Designing a minibinder against an Imm6 family immunity protein

The target is an Imm6 family immunity protein from Bacillus haynesii, or possibly one domain of it. Its site is mostly helical, with aromatic and aliphatic side chains lying among charged ones.

The target sequence: MDNIFLDNLKDEVKVGFVLTVAERVFSVISKDDERYPEGREALNKSWLWVESYAVTGDDLYELIDDNADFTGISEFAEEEEDLNIARLWSLLVDAVAYTSWEAYKKRKSKIFTTSVRGY

The starting binder, 79 residues forming two helices: MAEAIKLSPEAAEKMEKSNAKFTKLFDKLKKAQELYEKSDDDDDDSEELEKKIDKLEEQLEEVAEEMAEQMIEALEELQ

Folding the sequences together gives this model.
């Protein structure tokens, strides 16, 4: 499947598709898993961007790799000993990363245009 | 739990590579943008940073397209 199919979709629709896949995968993770709340938060904030743009791409990126604390859901994939579960966390990271990039693009076009011209 | 959904090792490896590439490029983009915001409009470094930012954004778009394709492939494996 090539990227032309996705290019015919609005940014939010493409993200919604990606997040739907991620939700199916995340459903395998037990609610009793101590990491579940962080994965749930990452998905919830990603959906928040789709619904209202209330978060930034940087906010979402920090959920997958917080450089200040060296934490984030990407570490869950790296530390998991069960390769099947590790792969599911990797897919979740991929989905949130994709959302963060789409959020970056939408916010960047407004912020940089305004800031450069309005000083 | 583990029996319900399974991703192939090949799909997982592609996702790990794309995630690492995305993280590397996104970090470079953020650093370049910070430097660009501090640069003077008359500075030759400002023009070079702008070109670097454009190239990084192009590379990130390519990685993002790969990641979306990986999601489509993963969905087919989940069915």

All structures and outcomes here are computed, with each effect inferred by comparing predicted interfaces, and nothing is measured. Each step alters the best design so far and is judged against it.

We begin with F26Y. The binder's F26, in the first helix, packs against the target's Y61, W101 and Y104. The model suggests that the change leaves affinity higher than before, and it is carried forward. Tyrosine gives up the W101 and Y104 contacts but stays on Y61 and hydrogen bonds to the target's D58. The likely benefit is the hydroxyl, which lets an aromatic ring also serve an acidic neighbor.

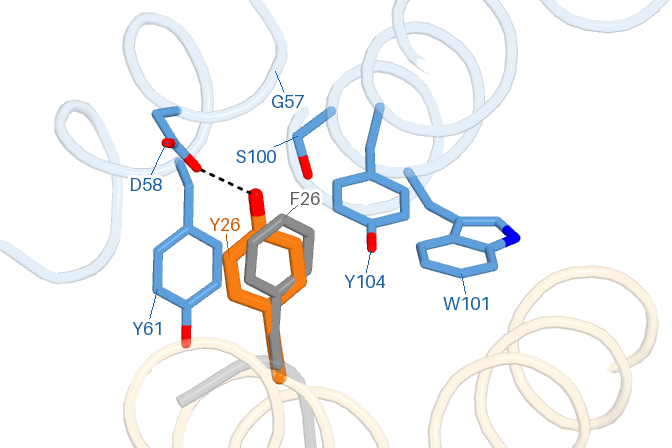
F26Y near the target's D58, Y61, W101 and Y104, with the old side chain gray, the new one orange and target residues blue. Only one of the repeated predictions is pictured each time, with dashes for its possible hydrogen bonds; the text counts only contacts that most of the models share.

Next comes E61V, in the second helix. The binder's E61 hydrogen bonds to the target's W101 and forms a salt bridge with K105, though it lies near the like-charged E102. By the model's reckoning, the variant is a much weaker binder, and it is dropped. No reliable bound arrangement emerges. Valine can make neither polar interaction, which suggests that they outweigh any repulsion from E102.

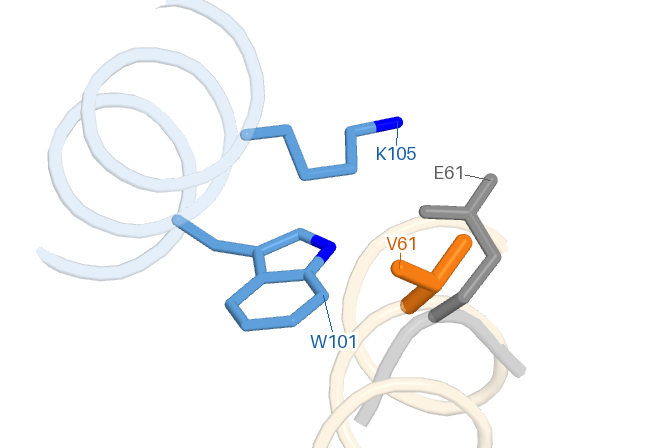
E61V laid onto the earlier design's pose, beside the target's W101 and K105.

E57Q/E65F replaces other glutamates on that helix. The binder's E57 lies against the target's W101, Y104 and K108, hydrogen bonding to Y104 and pairing with the charge of K108. Its E65 pairs with the target's K14 and sits near E102. Introducing these changes sharply decreases predicted affinity, so neither is kept. The model cannot place the binder with confidence. Lost salt bridges are a plausible cause, but either change could be responsible.

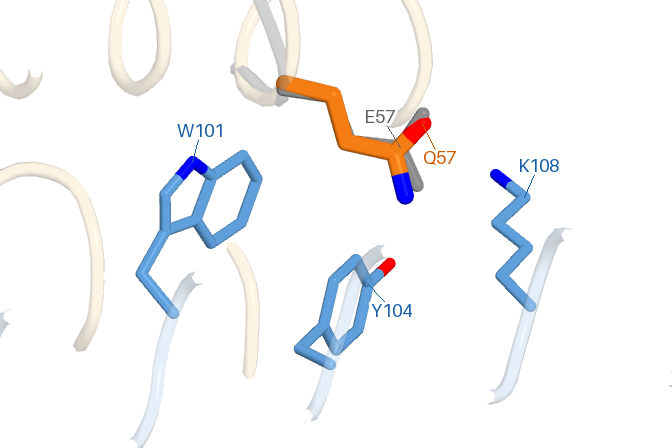
E57Q laid onto the earlier design's pose, with the target's W101, Y104 and K108.

Consider M15A/Y26R, in the first helix, where M15 rests on the target's L91 and Y26 meets its D58 and Y61. Predicted affinity is neither clearly raised nor lowered, and the pair is not adopted. Alanine only grazes the target's S90 and D94, while arginine makes a salt bridge with D58 and still packs on Y61. Arginine may be a fair substitute for tyrosine, or a gain at one position may mask a loss at the other.

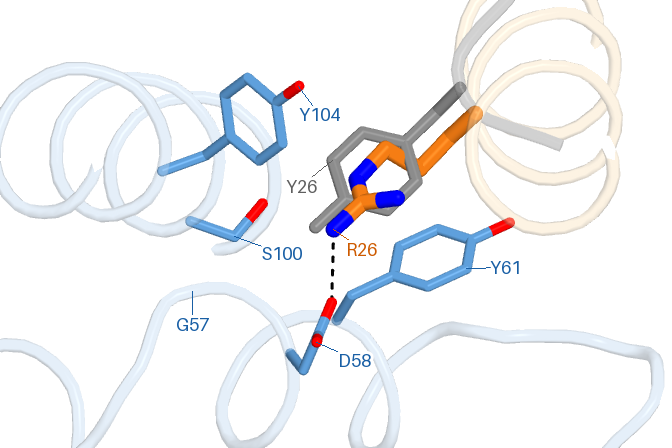
Y26R with the target's D58, Y61 and Y104.

L7V/F22M alters the binder's opening loop and first helix. L7 nestles against the target's R87, L88 and L91, and F22 against its Y61, A97 and W101. The model suggests that affinity ends up far lower, and the variant is discarded. Valine hardly reaches its neighbors, and methionine keeps A97 and W101 but loses Y61. Both changes thin the hydrophobic packing, so either or both may explain the fall.

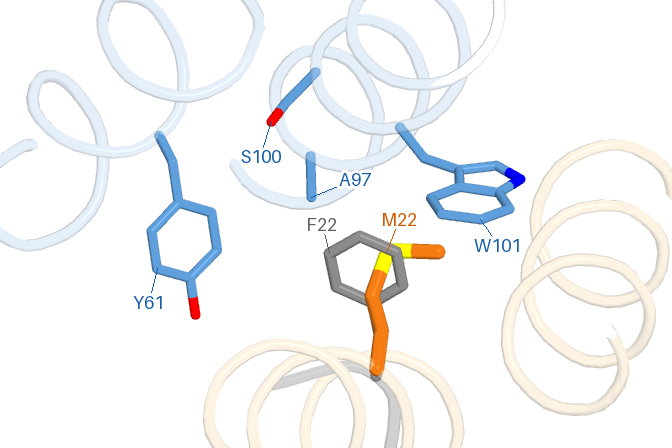
F22M among the target's Y61, A97 and W101.

In A64L/Q79L, the old alanine of the second helix sits against the target's Y98 and W101, while the terminal glutamine just brushes its R24. The variant is computed to be a much weaker binder and is set aside. L64 touches only W101, and L79 finds no lasting partner. Far away, the binder's L7 and P9 lose packing. Perhaps leucine is too large for the space at 64 and shifts the whole binder, though the changes are not separated here.

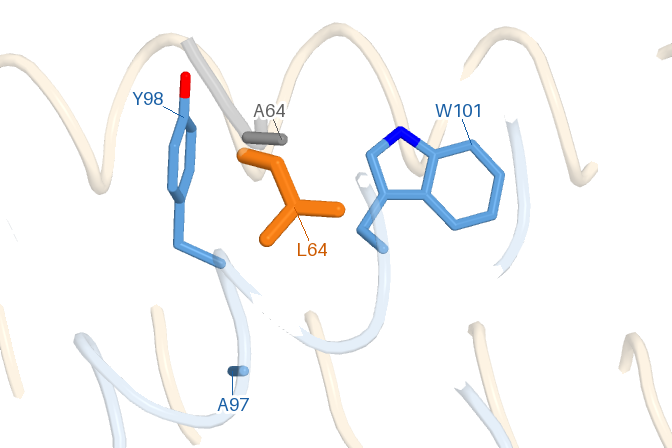
A64L beside the target's A97, Y98 and W101.

Q79M changes only the binder's last residue, with its faint contact to the target's R24. Introducing it leaves predicted affinity essentially unchanged, and glutamine stays. Methionine makes equally little contact. This end appears to tolerate a hydrophobic residue, which points suspicion toward A64L in the previous step.

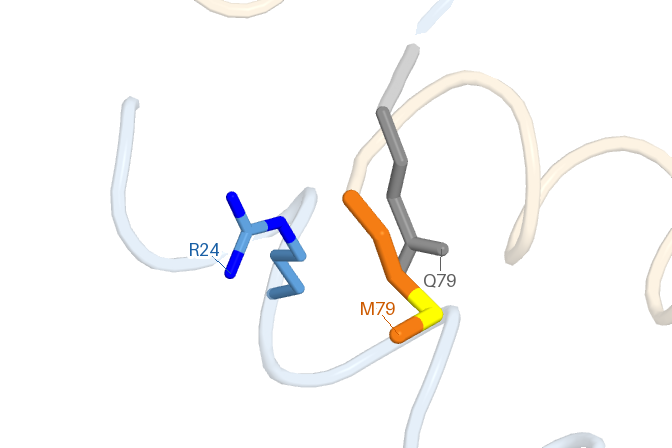
Q79M near the target's R24.

Now take T23Q/M71D, one change in each helix. The binder's T23 scarcely meets the target's Y61, while M71 packs among its V18, L91, D94, A95 and Y98. Predicted affinity is raised, and both changes are carried forward. Q23 packs on Y61 and makes a backbone hydrogen bond with it. D71 loses Y98, retains the other packing apart from A95, and hydrogen bonds to that residue's backbone instead. The binder's M15 and N19 also gain contacts. The new hydrogen bonds may account for the improvement, but D71 puts a negative charge beside the target's D94, and neither change can be credited alone.

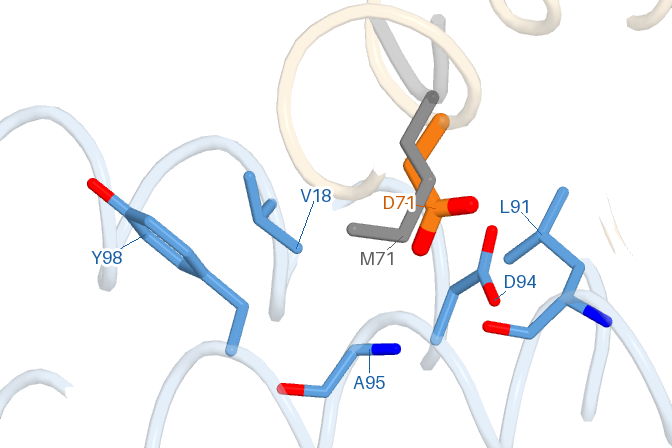
M71D among the target's V18, L91, D94, A95 and Y98.

L7A/E57R follows. The binder's L7 packs on the target's R87, L88 and L91, with a backbone hydrogen bond to R87, and E57 engages its W101, Y104 and K108. The model suggests that this pair leaves affinity far lower, and it is rejected. There is no trustworthy complex to inspect. Alanine removes most of a hydrophobic side chain, and arginine brings positive charge toward K108, so either could do the damage.

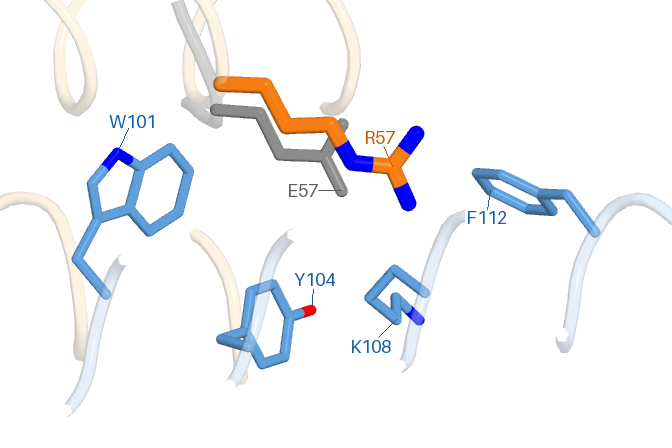
E57R with the target's W101, Y104, K108 and F112.

With L60F, we alter a second-helix leucine that leans on the target's W101. By the model's reckoning, this is a weaker binder, and leucine is retained. Phenylalanine still touches W101, but the binder's F22 no longer does, and its L7 loses the target's L88. Although some contacts appear elsewhere, the larger ring seems to disturb the shared packing around the tryptophan.

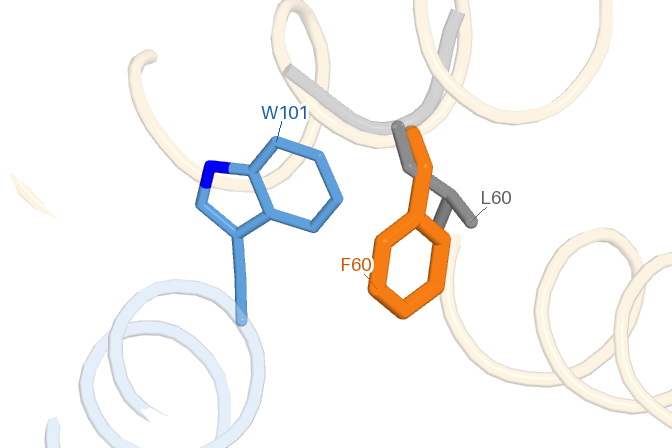
L60F against the target's W101.

D54E/Q79F involves the binder's D54, in the second helix with no steady partner on the target, and Q79, at the fringe of the target's R24. Introducing the pair leaves predicted affinity about the same, so it is not kept. E54 remains out of contact, while F79 now lies against R24. A contact at a presumably mobile chain end may be worth little.

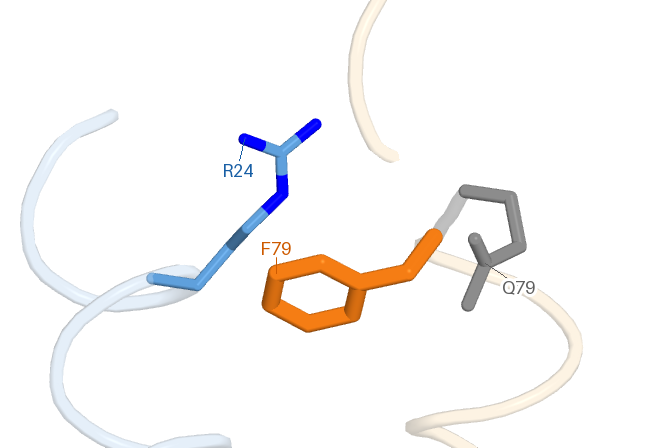
Q79F beside the target's R24.

Consider Q23N, which shortens the glutamine that packs on the target's Y61 and shares a backbone hydrogen bond with it. Predicted affinity is lowered, and glutamine stays. Asparagine only skims the target's Y61, I64, D65 and S74, and the binder's L7 and D71 lose some packing. The amide is the same, so reach probably matters, which fits the weak contact made by the original threonine.

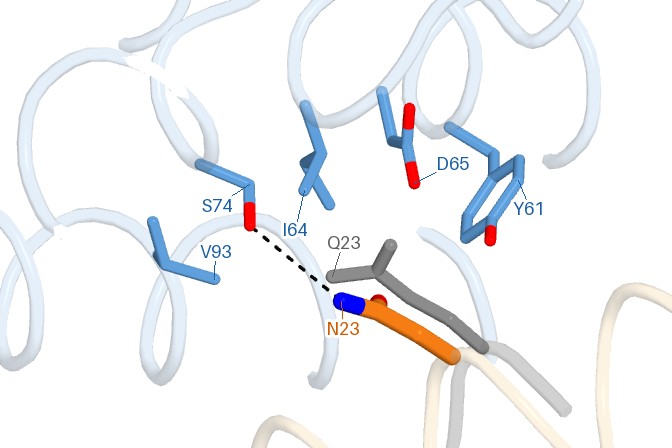
Q23N near the target's Y61, I64, D65 and S74.

In L29I/E61L, the binder's L29, on the first helix, starts out against the target's W101 and Y104, and E61 is bonded to its W101 and K105. The model suggests that affinity is left far lower, and both changes are dropped. The binder's placement becomes uncertain. As with valine, a hydrophobic residue at 61 forfeits the polar interactions. That could be explanation enough, so we learn little about isoleucine at 29.

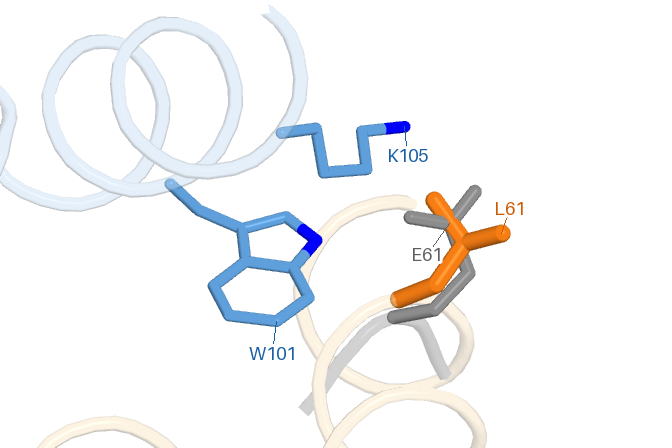
E61L laid onto the earlier design's pose, next to the target's W101 and K105.

L7I/L75Y changes the loop leucine that sits on the target's R87, L88 and L91, and a second-helix leucine on its F17 and V21. The variant is predicted to be a stronger binder and becomes the best design so far. I7 preserves the packing and the backbone hydrogen bond to R87, while Y75 rests on V21 alone. Elsewhere, the binder's F22 gains the target's I64 and Q23 bonds to the backbone of its D66, as a few other contacts disappear. The local contacts do not explain the gain, and we cannot say which change provides it.

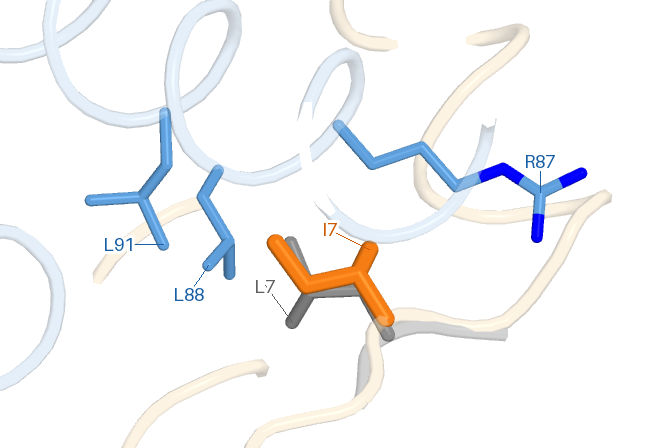
L7I with the target's R87, L88 and L91.

N19Q/Q33E concerns the first helix. The binder's N19 packs on the target's V93 and hydrogen bonds to D94, and its Q33 hydrogen bonds to the target's Y104. Introducing both leaves predicted affinity roughly where it was, and they are not adopted. Q19 keeps its partners and adds hydrogen bonds to S90, while E33 keeps its bond and packs on Y104. New polar contacts may merely replace ones with water.

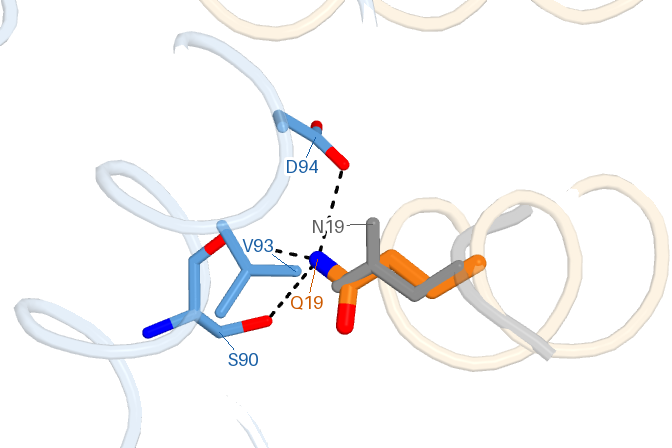
N19Q with the target's S90, V93 and D94.

Take I72V/L78M. The binder's I72, in the second helix, touches the target's F17 and V18, whereas L78, in the tail, has no consistent contact. Predicted affinity is neither clearly raised nor lowered, and the design stays as it is. Valine keeps only F17, methionine reaches the target's V25, and the binder's F22 loses the target's I64. These might be offsetting effects, or simply small ones.

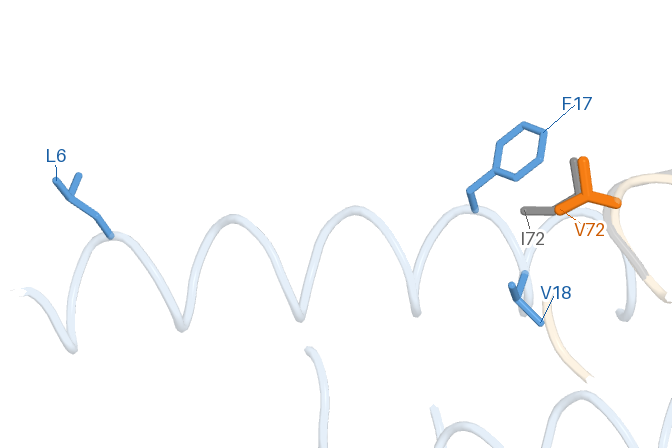
I72V, from the I72V/L78M variant, with the target's L6, F17 and V18.

I72V by itself trims the same isoleucine on the target's F17 and V18. The model suggests that affinity stays about where it was, and isoleucine is retained. Valine again touches only F17. The V18 contact therefore looks dispensable, and L78M probably had little to compensate for.

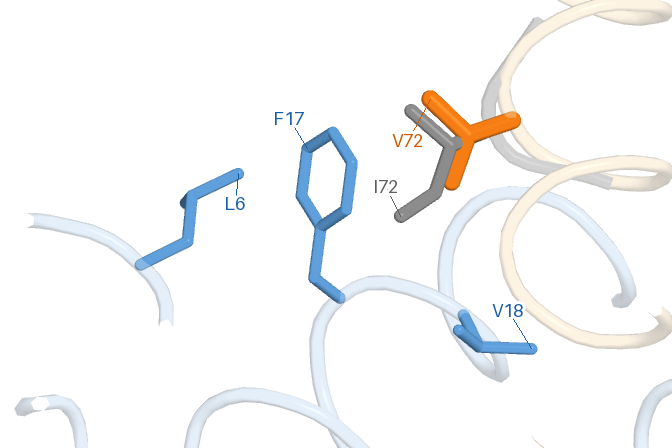
I72V alone, beside the target's L6, F17 and V18.

The best design overall carries L7I/T23Q/F26Y/M71D/L75Y and is predicted to bind much more strongly than the start, with a confidently modelled interface.

Its sequence: MAEAIKISPEAAEKMEKSNAKFQKLYDKLKKAQELYEKSDDDDDDSEELEKKIDKLEEQLEEVAEEMAEQDIEAYEELQ

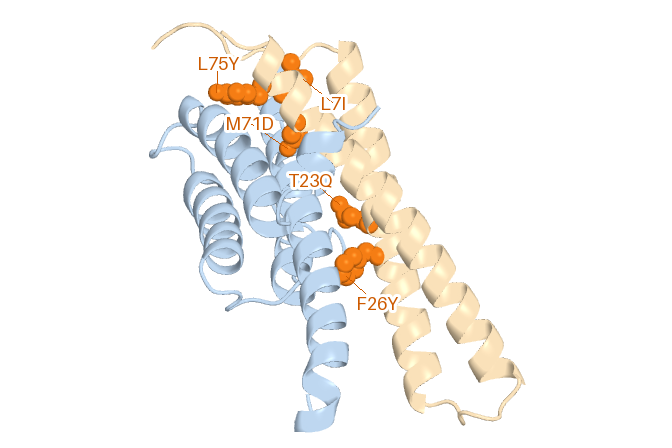
The whole final complex, with the target pale blue, the binder pale orange and side chains that differ from the start as orange spheres.

What does this target want from a binder? The predictions favor glutamate at binder position 61, facing the target's W101 and K105, and probably at 57, facing its Y104 and K108. Around W101 they favor closely fitted hydrophobic residues: leucine at 60 and, on evidence from paired changes, phenylalanine at 22 and alanine at 64. Near the target's D58 and Y61, they favor a side chain at 26 that both packs and donates a hydrogen bond, such as tyrosine, and the reach of glutamine at 23. The target's R87, L88 and L91 appear to need leucine or isoleucine at 7. Aspartate at 71 and tyrosine at 75 belong to improved designs, but their own contributions are unknown.

The predictions argue against hydrophobic residues at 61, extra bulk at 60 and a shorter amide at 23. Less certainly, they argue against enlarging 64, shrinking 7 or removing the negative charge at 57. The changes tried at 19, 33, 54, 72 and 78, and most at 79, make little predicted difference, even when they add contacts.